Interviewer: The target is a pyridoxamine 5'-phosphate oxidase family protein from Actinomycetota.

Target sequence: MPPAPTLVAEATRRSGVVWVGSPTAAPTLVWHLWHDDAVYVVCGGSEQSLPALGPTATVTVRSKSGSRVVDWAASVHRVEPGTERWVEVAPLLAAARLNAADAAGLIARWATSSTVLRLSPTGVV

Starting binder: MSEAERREKRIMKMFEKEIEKLPPSIRESVKKQLRTVINNNPQASLKQIELFFDEVVDFMLALASQ

All structures and binding outcomes here are computed rather than measured. What does N41Q+Q43R+F59L do to the binder?

Designer: It is predicted to bind far worse. Originally, binder loop residues N41 and Q43 touch target Q48 and S46, while F59 in helix 3 rests against target W19, T60 and V69. The mutant cannot be placed reliably, and no single mutation can be blamed.

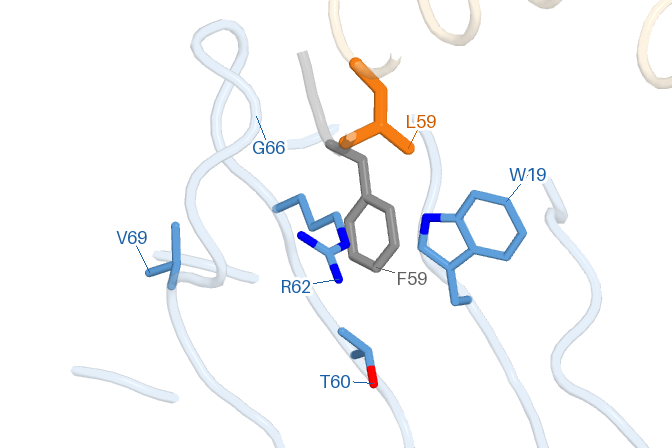
F59L beside target W19, T60 and V69, with the old side chain gray, the new one orange and target residues blue. Only one of the repeated predictions is pictured each time, with dashes for its possible hydrogen bonds; the discussion ignores those that don't recur across predictions.

Interviewer: What about N41S+Q43M+F52H?

Designer: It comes out behind the starting design in the prediction. Besides changing the same loop positions, it replaces binder F52, which lies against target strand residues V17, L29, V30 and W31. The more polar histidine may suit that hydrophobic patch less, though there is no dependable pose to show it.

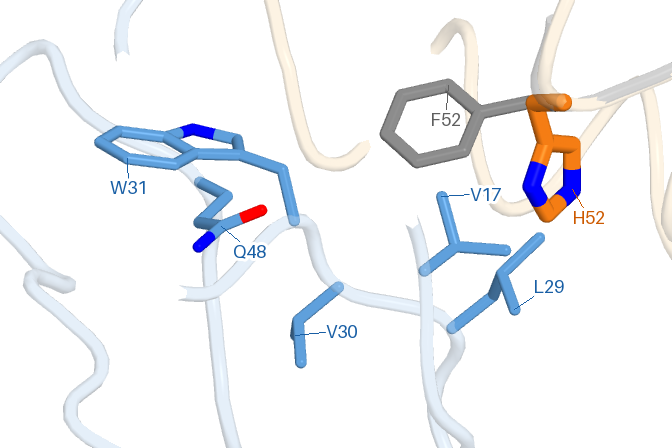
F52H laid onto the earlier pose, near target V17, L29, V30 and W31.

Interviewer: And Q33M+E55Y+V56A?

Designer: That is a poorer predicted binder. In the incumbent, Q33 touches target W19, V56 grazes W19 and L29, and E55 meets V17 and forms a salt bridge with R62. Tyrosine cannot supply that negative charge, which may contribute, but the new contacts are uncertain.

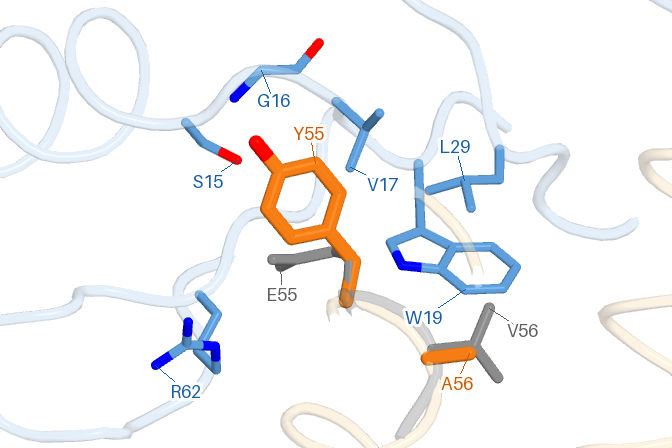
E55Y+V56A laid onto the earlier pose, near target V17, W19, L29 and R62.

Interviewer: How does F59A fare on its own?

Designer: It is computed to be unfavorable, so the starting design stays. The ring that covers target W19, T60 and V69 is gone, and no convincing placement emerges. A lone methyl group is probably too little to engage that surface.

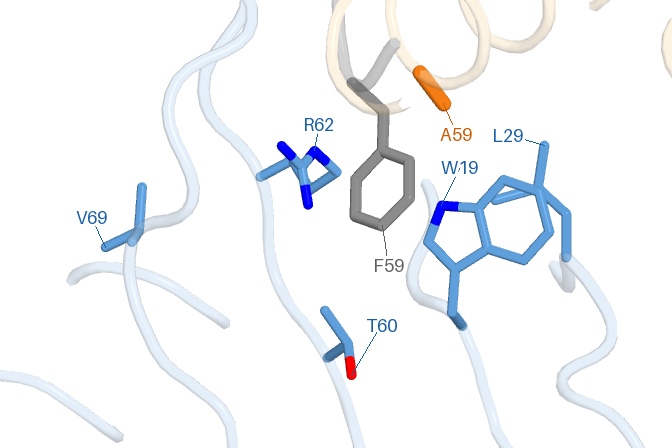
F59A with target W19, T60 and V69.

Interviewer: What happens with Q48L+D58R+F59T?

Designer: The modelled interface improves, and this becomes the incumbent. At binder position 48, glutamine against target L98 gives way to leucine against W31, a plausible hydrophobic match. Binder R58 gives up aspartate's salt bridge with target R62 and lies against K64 and G66. Binder T59 covers less than phenylalanine but hydrogen-bonds to target W19. Binder E55 also gains a hydrogen bond to W19 and contact with L29. The credit belongs to the set.

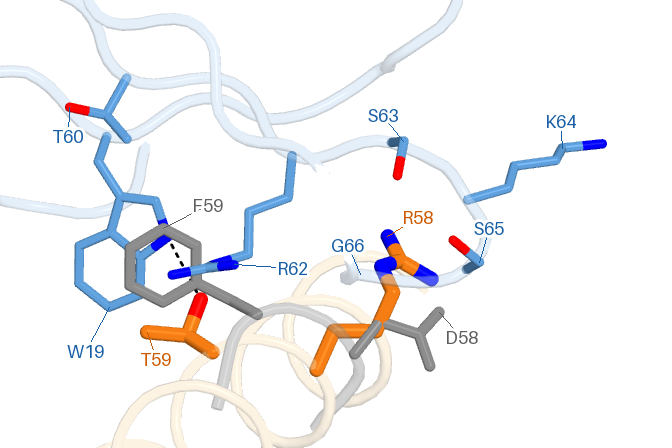
D58R+F59T among target W19, R62, K64 and G66.

Interviewer: From there, what does L48F+L51R+A62S do?

Designer: It falls far behind in the prediction. Binder L48 sits against target W31, whereas L51 only brushes V17 and L98, and A62 skims R62 and G66. Extra bulk at 48 or a charge near hydrophobic residues at 51 could be responsible, but the mutant's position is unresolved.

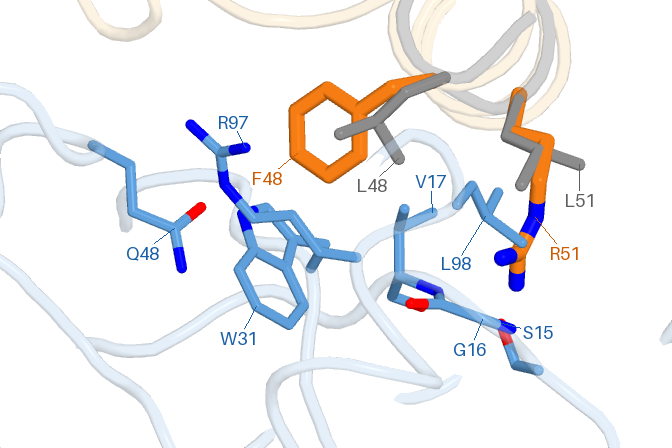
L48F+L51R laid onto the earlier pose, near target V17, W31 and L98.

Interviewer: And the single mutation Q43E?

Designer: It is predicted to bind better and is carried forward. This binder loop residue keeps its contact with target S46 and its backbone hydrogen bond to N99, and adds salt bridges with R97 and R109. Pairing with those arginines apparently outweighs the nearby negative charge of target E47. Elsewhere, binder L51 settles against target G16 and V17, while E55 loses its contacts with W19.

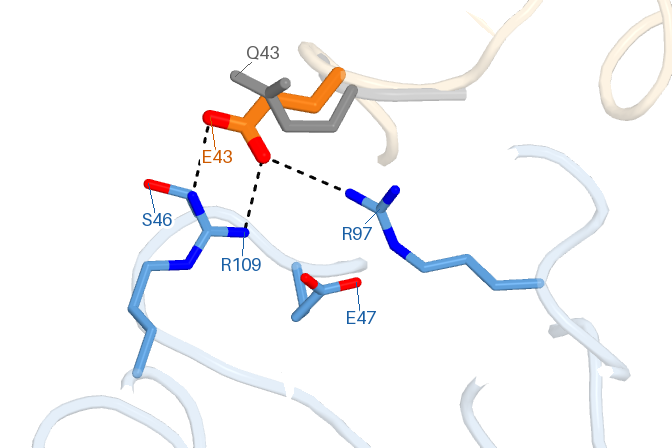
Q43E with target S46, E47, R97 and R109.

Interviewer: What does R58F change?

Designer: Predicted binding is about the same, so the incumbent keeps R58. That arginine now lies against target R62, positive beside positive. Phenylalanine removes the like-charge pairing and spreads across target R62, G66, S67, R68 and V69. The contacts don't explain why this brings no gain.

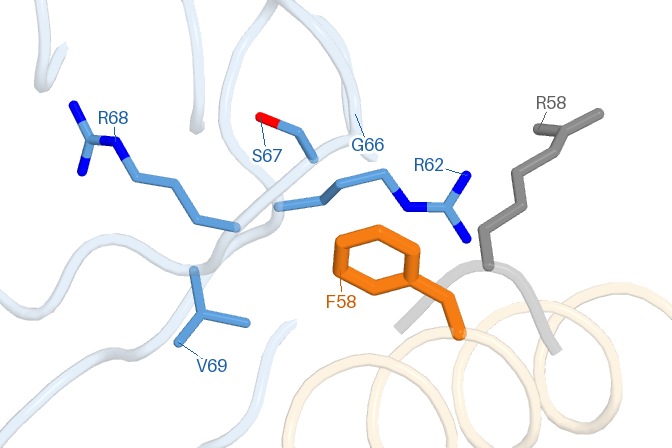
R58F beside target R62, G66, S67, R68 and V69.

Interviewer: How about K47G+E55Q+L63Y?

Designer: The modelled interface deteriorates sharply, leaving no trustworthy pose. In the incumbent, K47 has no consistent partner, E55 pairs with target R62, and L63 touches target V69. Glutamine removes the charge needed for that salt bridge, and glycine may loosen helix 3, but their effects cannot be separated from the tyrosine's.

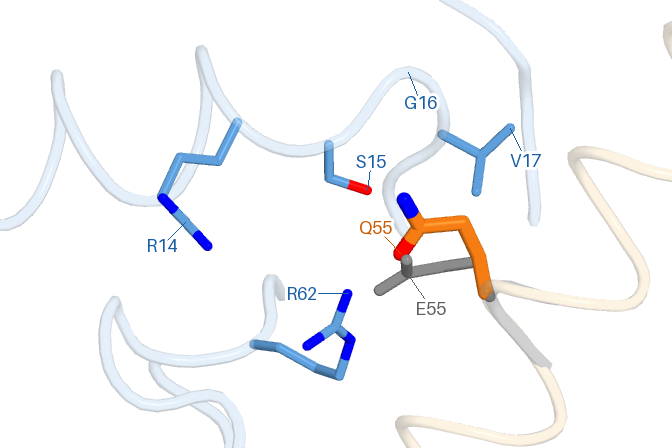
E55Q laid onto the earlier pose, near target V17 and R62.

Interviewer: What comes of E43V+A44L+T59E?

Designer: It is a far poorer predicted binder, with no clear placement. Valine cannot keep binder E43's salt bridges to target R97 and R109. Meanwhile, binder A44, just within reach of target N99, grows bulkier, and T59 becomes charged beside target W19. Any of these could hurt.

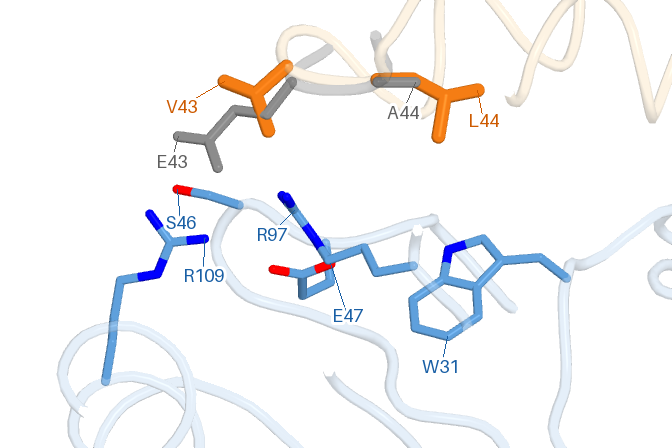
E43V+A44L laid onto the earlier pose, near target S46, R97 and R109.

Interviewer: And F52M alone?

Designer: It comes out behind in the prediction. Methionine reaches target V17, L29, V30 and W31 just as phenylalanine does, and binder R58 even gains a hydrogen bond to the backbone of target K64. These contacts do not account for the loss.

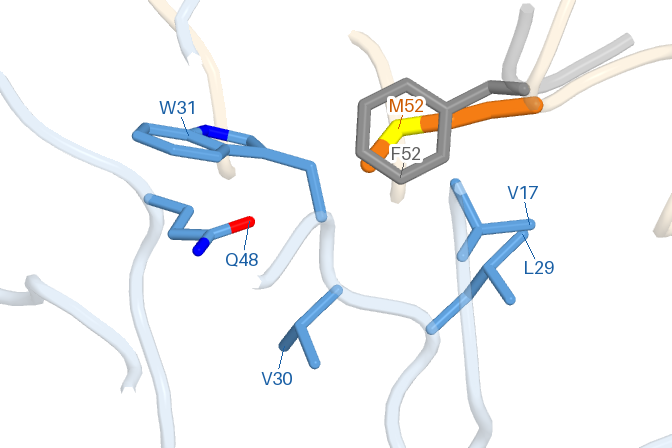
F52M against target V17, L29, V30 and W31.

Interviewer: Where does A44I+L51F+E55M land?

Designer: It is computed to be strongly unfavorable. It enlarges binder A44 near target N99, puts a ring where L51 meets target G16 and V17, and removes E55's charge opposite target R62. Crowding and a lost salt bridge are plausible causes, though the binding geometry is too uncertain to tell.

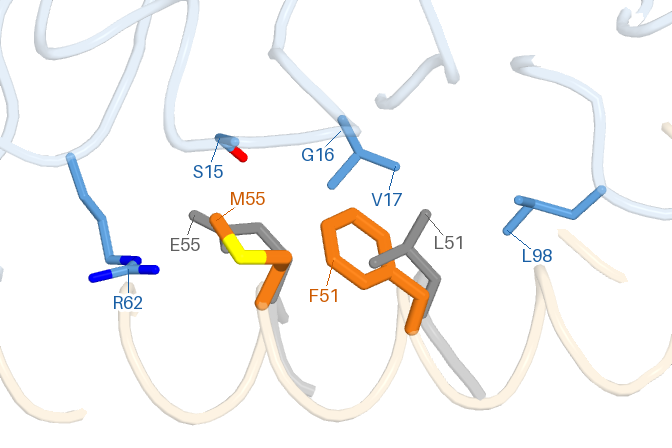
L51F+E55M laid onto the earlier pose, near target G16, V17 and R62.

Interviewer: What about P42V+L51M+F52L?

Designer: That design is predicted to bind much worse. Binder position 42 stays peripheral, and M51 keeps target V17 while trading G16 for L98. Binder L52 retains target V17 and L29 but loses V30 and W31, and E43 loses its salt bridge with target R97. Thinner coverage of the hydrophobic patch may be part of the cost.

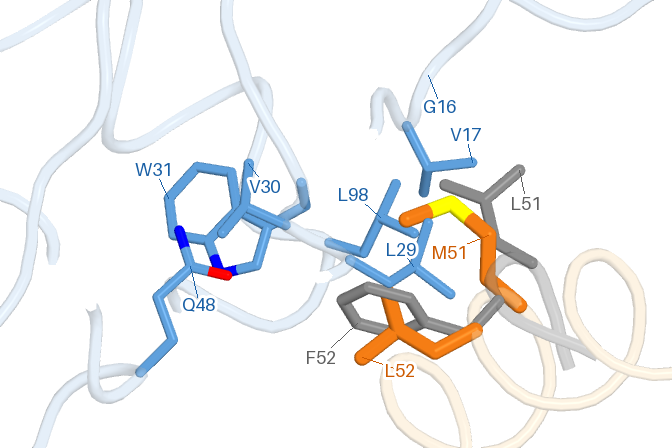
L51M+F52L with target V17, L29, V30, W31 and L98.

Interviewer: And F52E by itself?

Designer: The modelled interface deteriorates severely, and the binder has no credible placement. Glutamate puts a charge where phenylalanine covers target V17, L29, V30 and W31. Burying a carboxylate there probably means shedding water with no compensating partner.

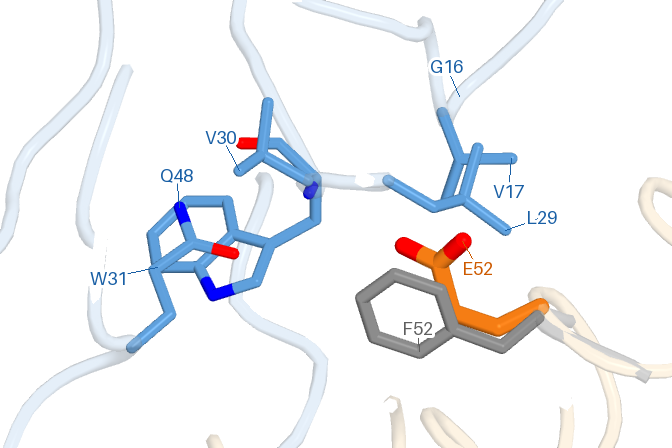
F52E laid onto the earlier pose, near target V17, L29, V30 and W31.

Interviewer: How does L51I+F52M+R58F fare?

Designer: It is a far better predicted binder and becomes the incumbent. Binder I51 keeps target V17 but releases G16, M52 covers the same patch as phenylalanine, and F58 replaces the charge beside target R62 with a ring that also reaches G66 through V69. Binder K47 and L48 now meet target L98, and V56 meets W19.

Against the same incumbent, F52M alone is computed to be unfavorable and R58F neutral, while L51I has no separate test. The mutations may work together to seat helix 3 more snugly, but none can take sole credit.

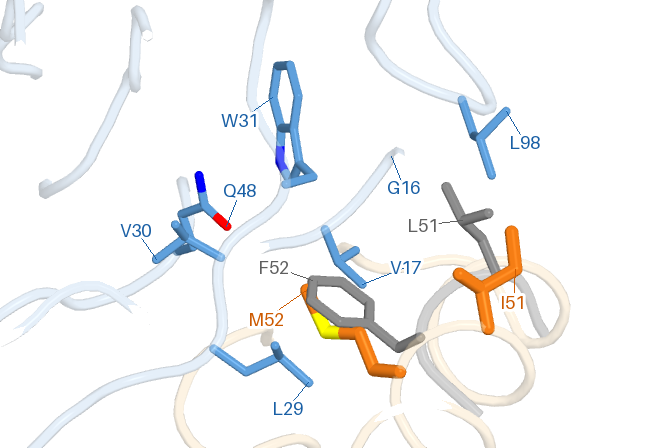
L51I+F52M among target V17, L29, V30, W31 and L98.

Interviewer: From there, what does E43Q+M52Q+A62K do?

Designer: It comes out far behind in the prediction, and the pose changes. Binder Q43 touches target L98 instead of pairing with R97 and R109. Binder Q52 hydrogen-bonds to target W19 and the L29 backbone but leaves V17, V30 and W31. Binder position 62 has no stable partner before or after. The new hydrogen bonds seem a poor exchange for the salt bridges and hydrophobic coverage.

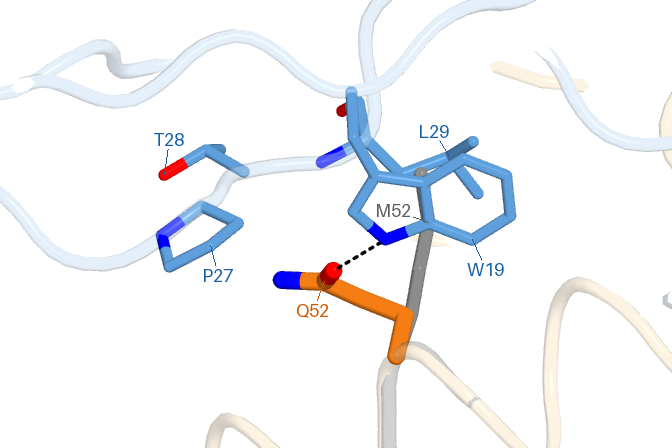
M52Q with the old binder laid onto the new pose, near target W19 and L29.

Interviewer: And V37P+N40H+E55R?

Designer: It is predicted to bind far worse, and its position is unresolved. Binder V37 only grazes target L29, but proline could distort helix 2, where N40 lies against target S49 and shares a backbone hydrogen bond with it. E55R also turns the partner of target R62 into a like charge. Any of these might contribute.

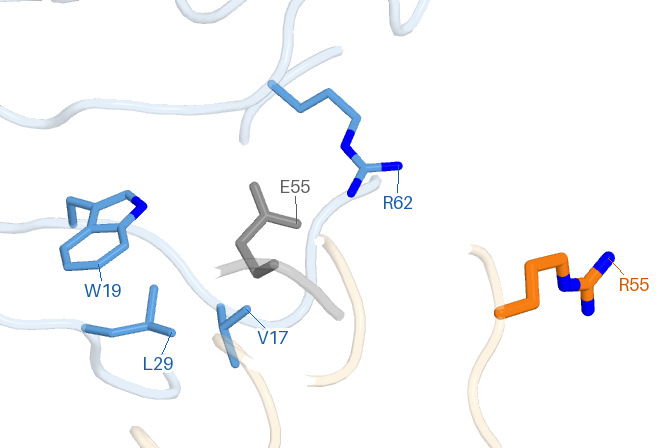
E55R laid onto the earlier pose, near target V17, L29 and R62.

Interviewer: Which design is best overall?

Designer: The one carrying Q43E+Q48L+L51I+F52M+D58F+F59T relative to the start. It is predicted to bind far better than the starting binder, with a confidently modelled interface.

Final sequence: MSEAERREKRIMKMFEKEIEKLPPSIRESVKKQLRTVINNNPEASLKLIEIMFDEVVFTMLALASQ

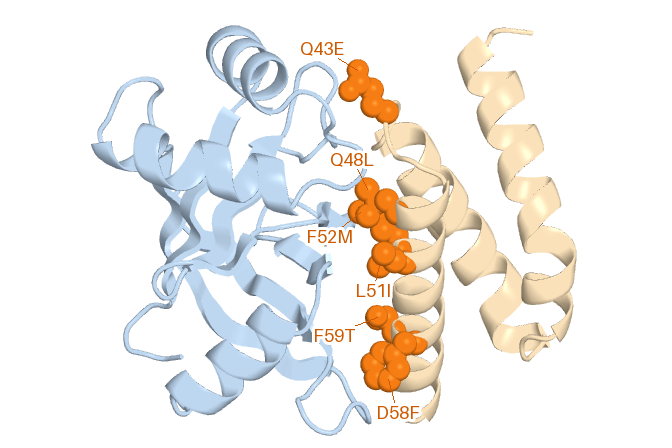
The whole final complex, with the target pale blue, the binder pale orange and side chains that differ from the start as orange spheres.

Interviewer: What does this target want from a binder?

Designer: The predictions favor a hydrophobic face on helix 3, with acidic residues placed opposite target arginines. Binder position 52 should cover target V17, L29, V30 and W31, using phenylalanine or, alongside I51 and F58, methionine. Leucine at binder 48 extends that face to target W31 and L98, and phenylalanine at 58, in that combination, covers target R62 and G66 through V69.

Glutamate is favored at binder 43, facing target R97 and R109, and at 55, facing R62, although every replacement of E55 comes with other mutations. Binder T59 offers target W19 a hydrogen bond, and N40 holds helix 2 against target S49.

The predictions argue against glutamate at binder 52 and alanine at 59. Less directly, they disfavor other polar residues or leucine at 52, a ring or a charge at 51, and giving up the negative charge at 43 or 55.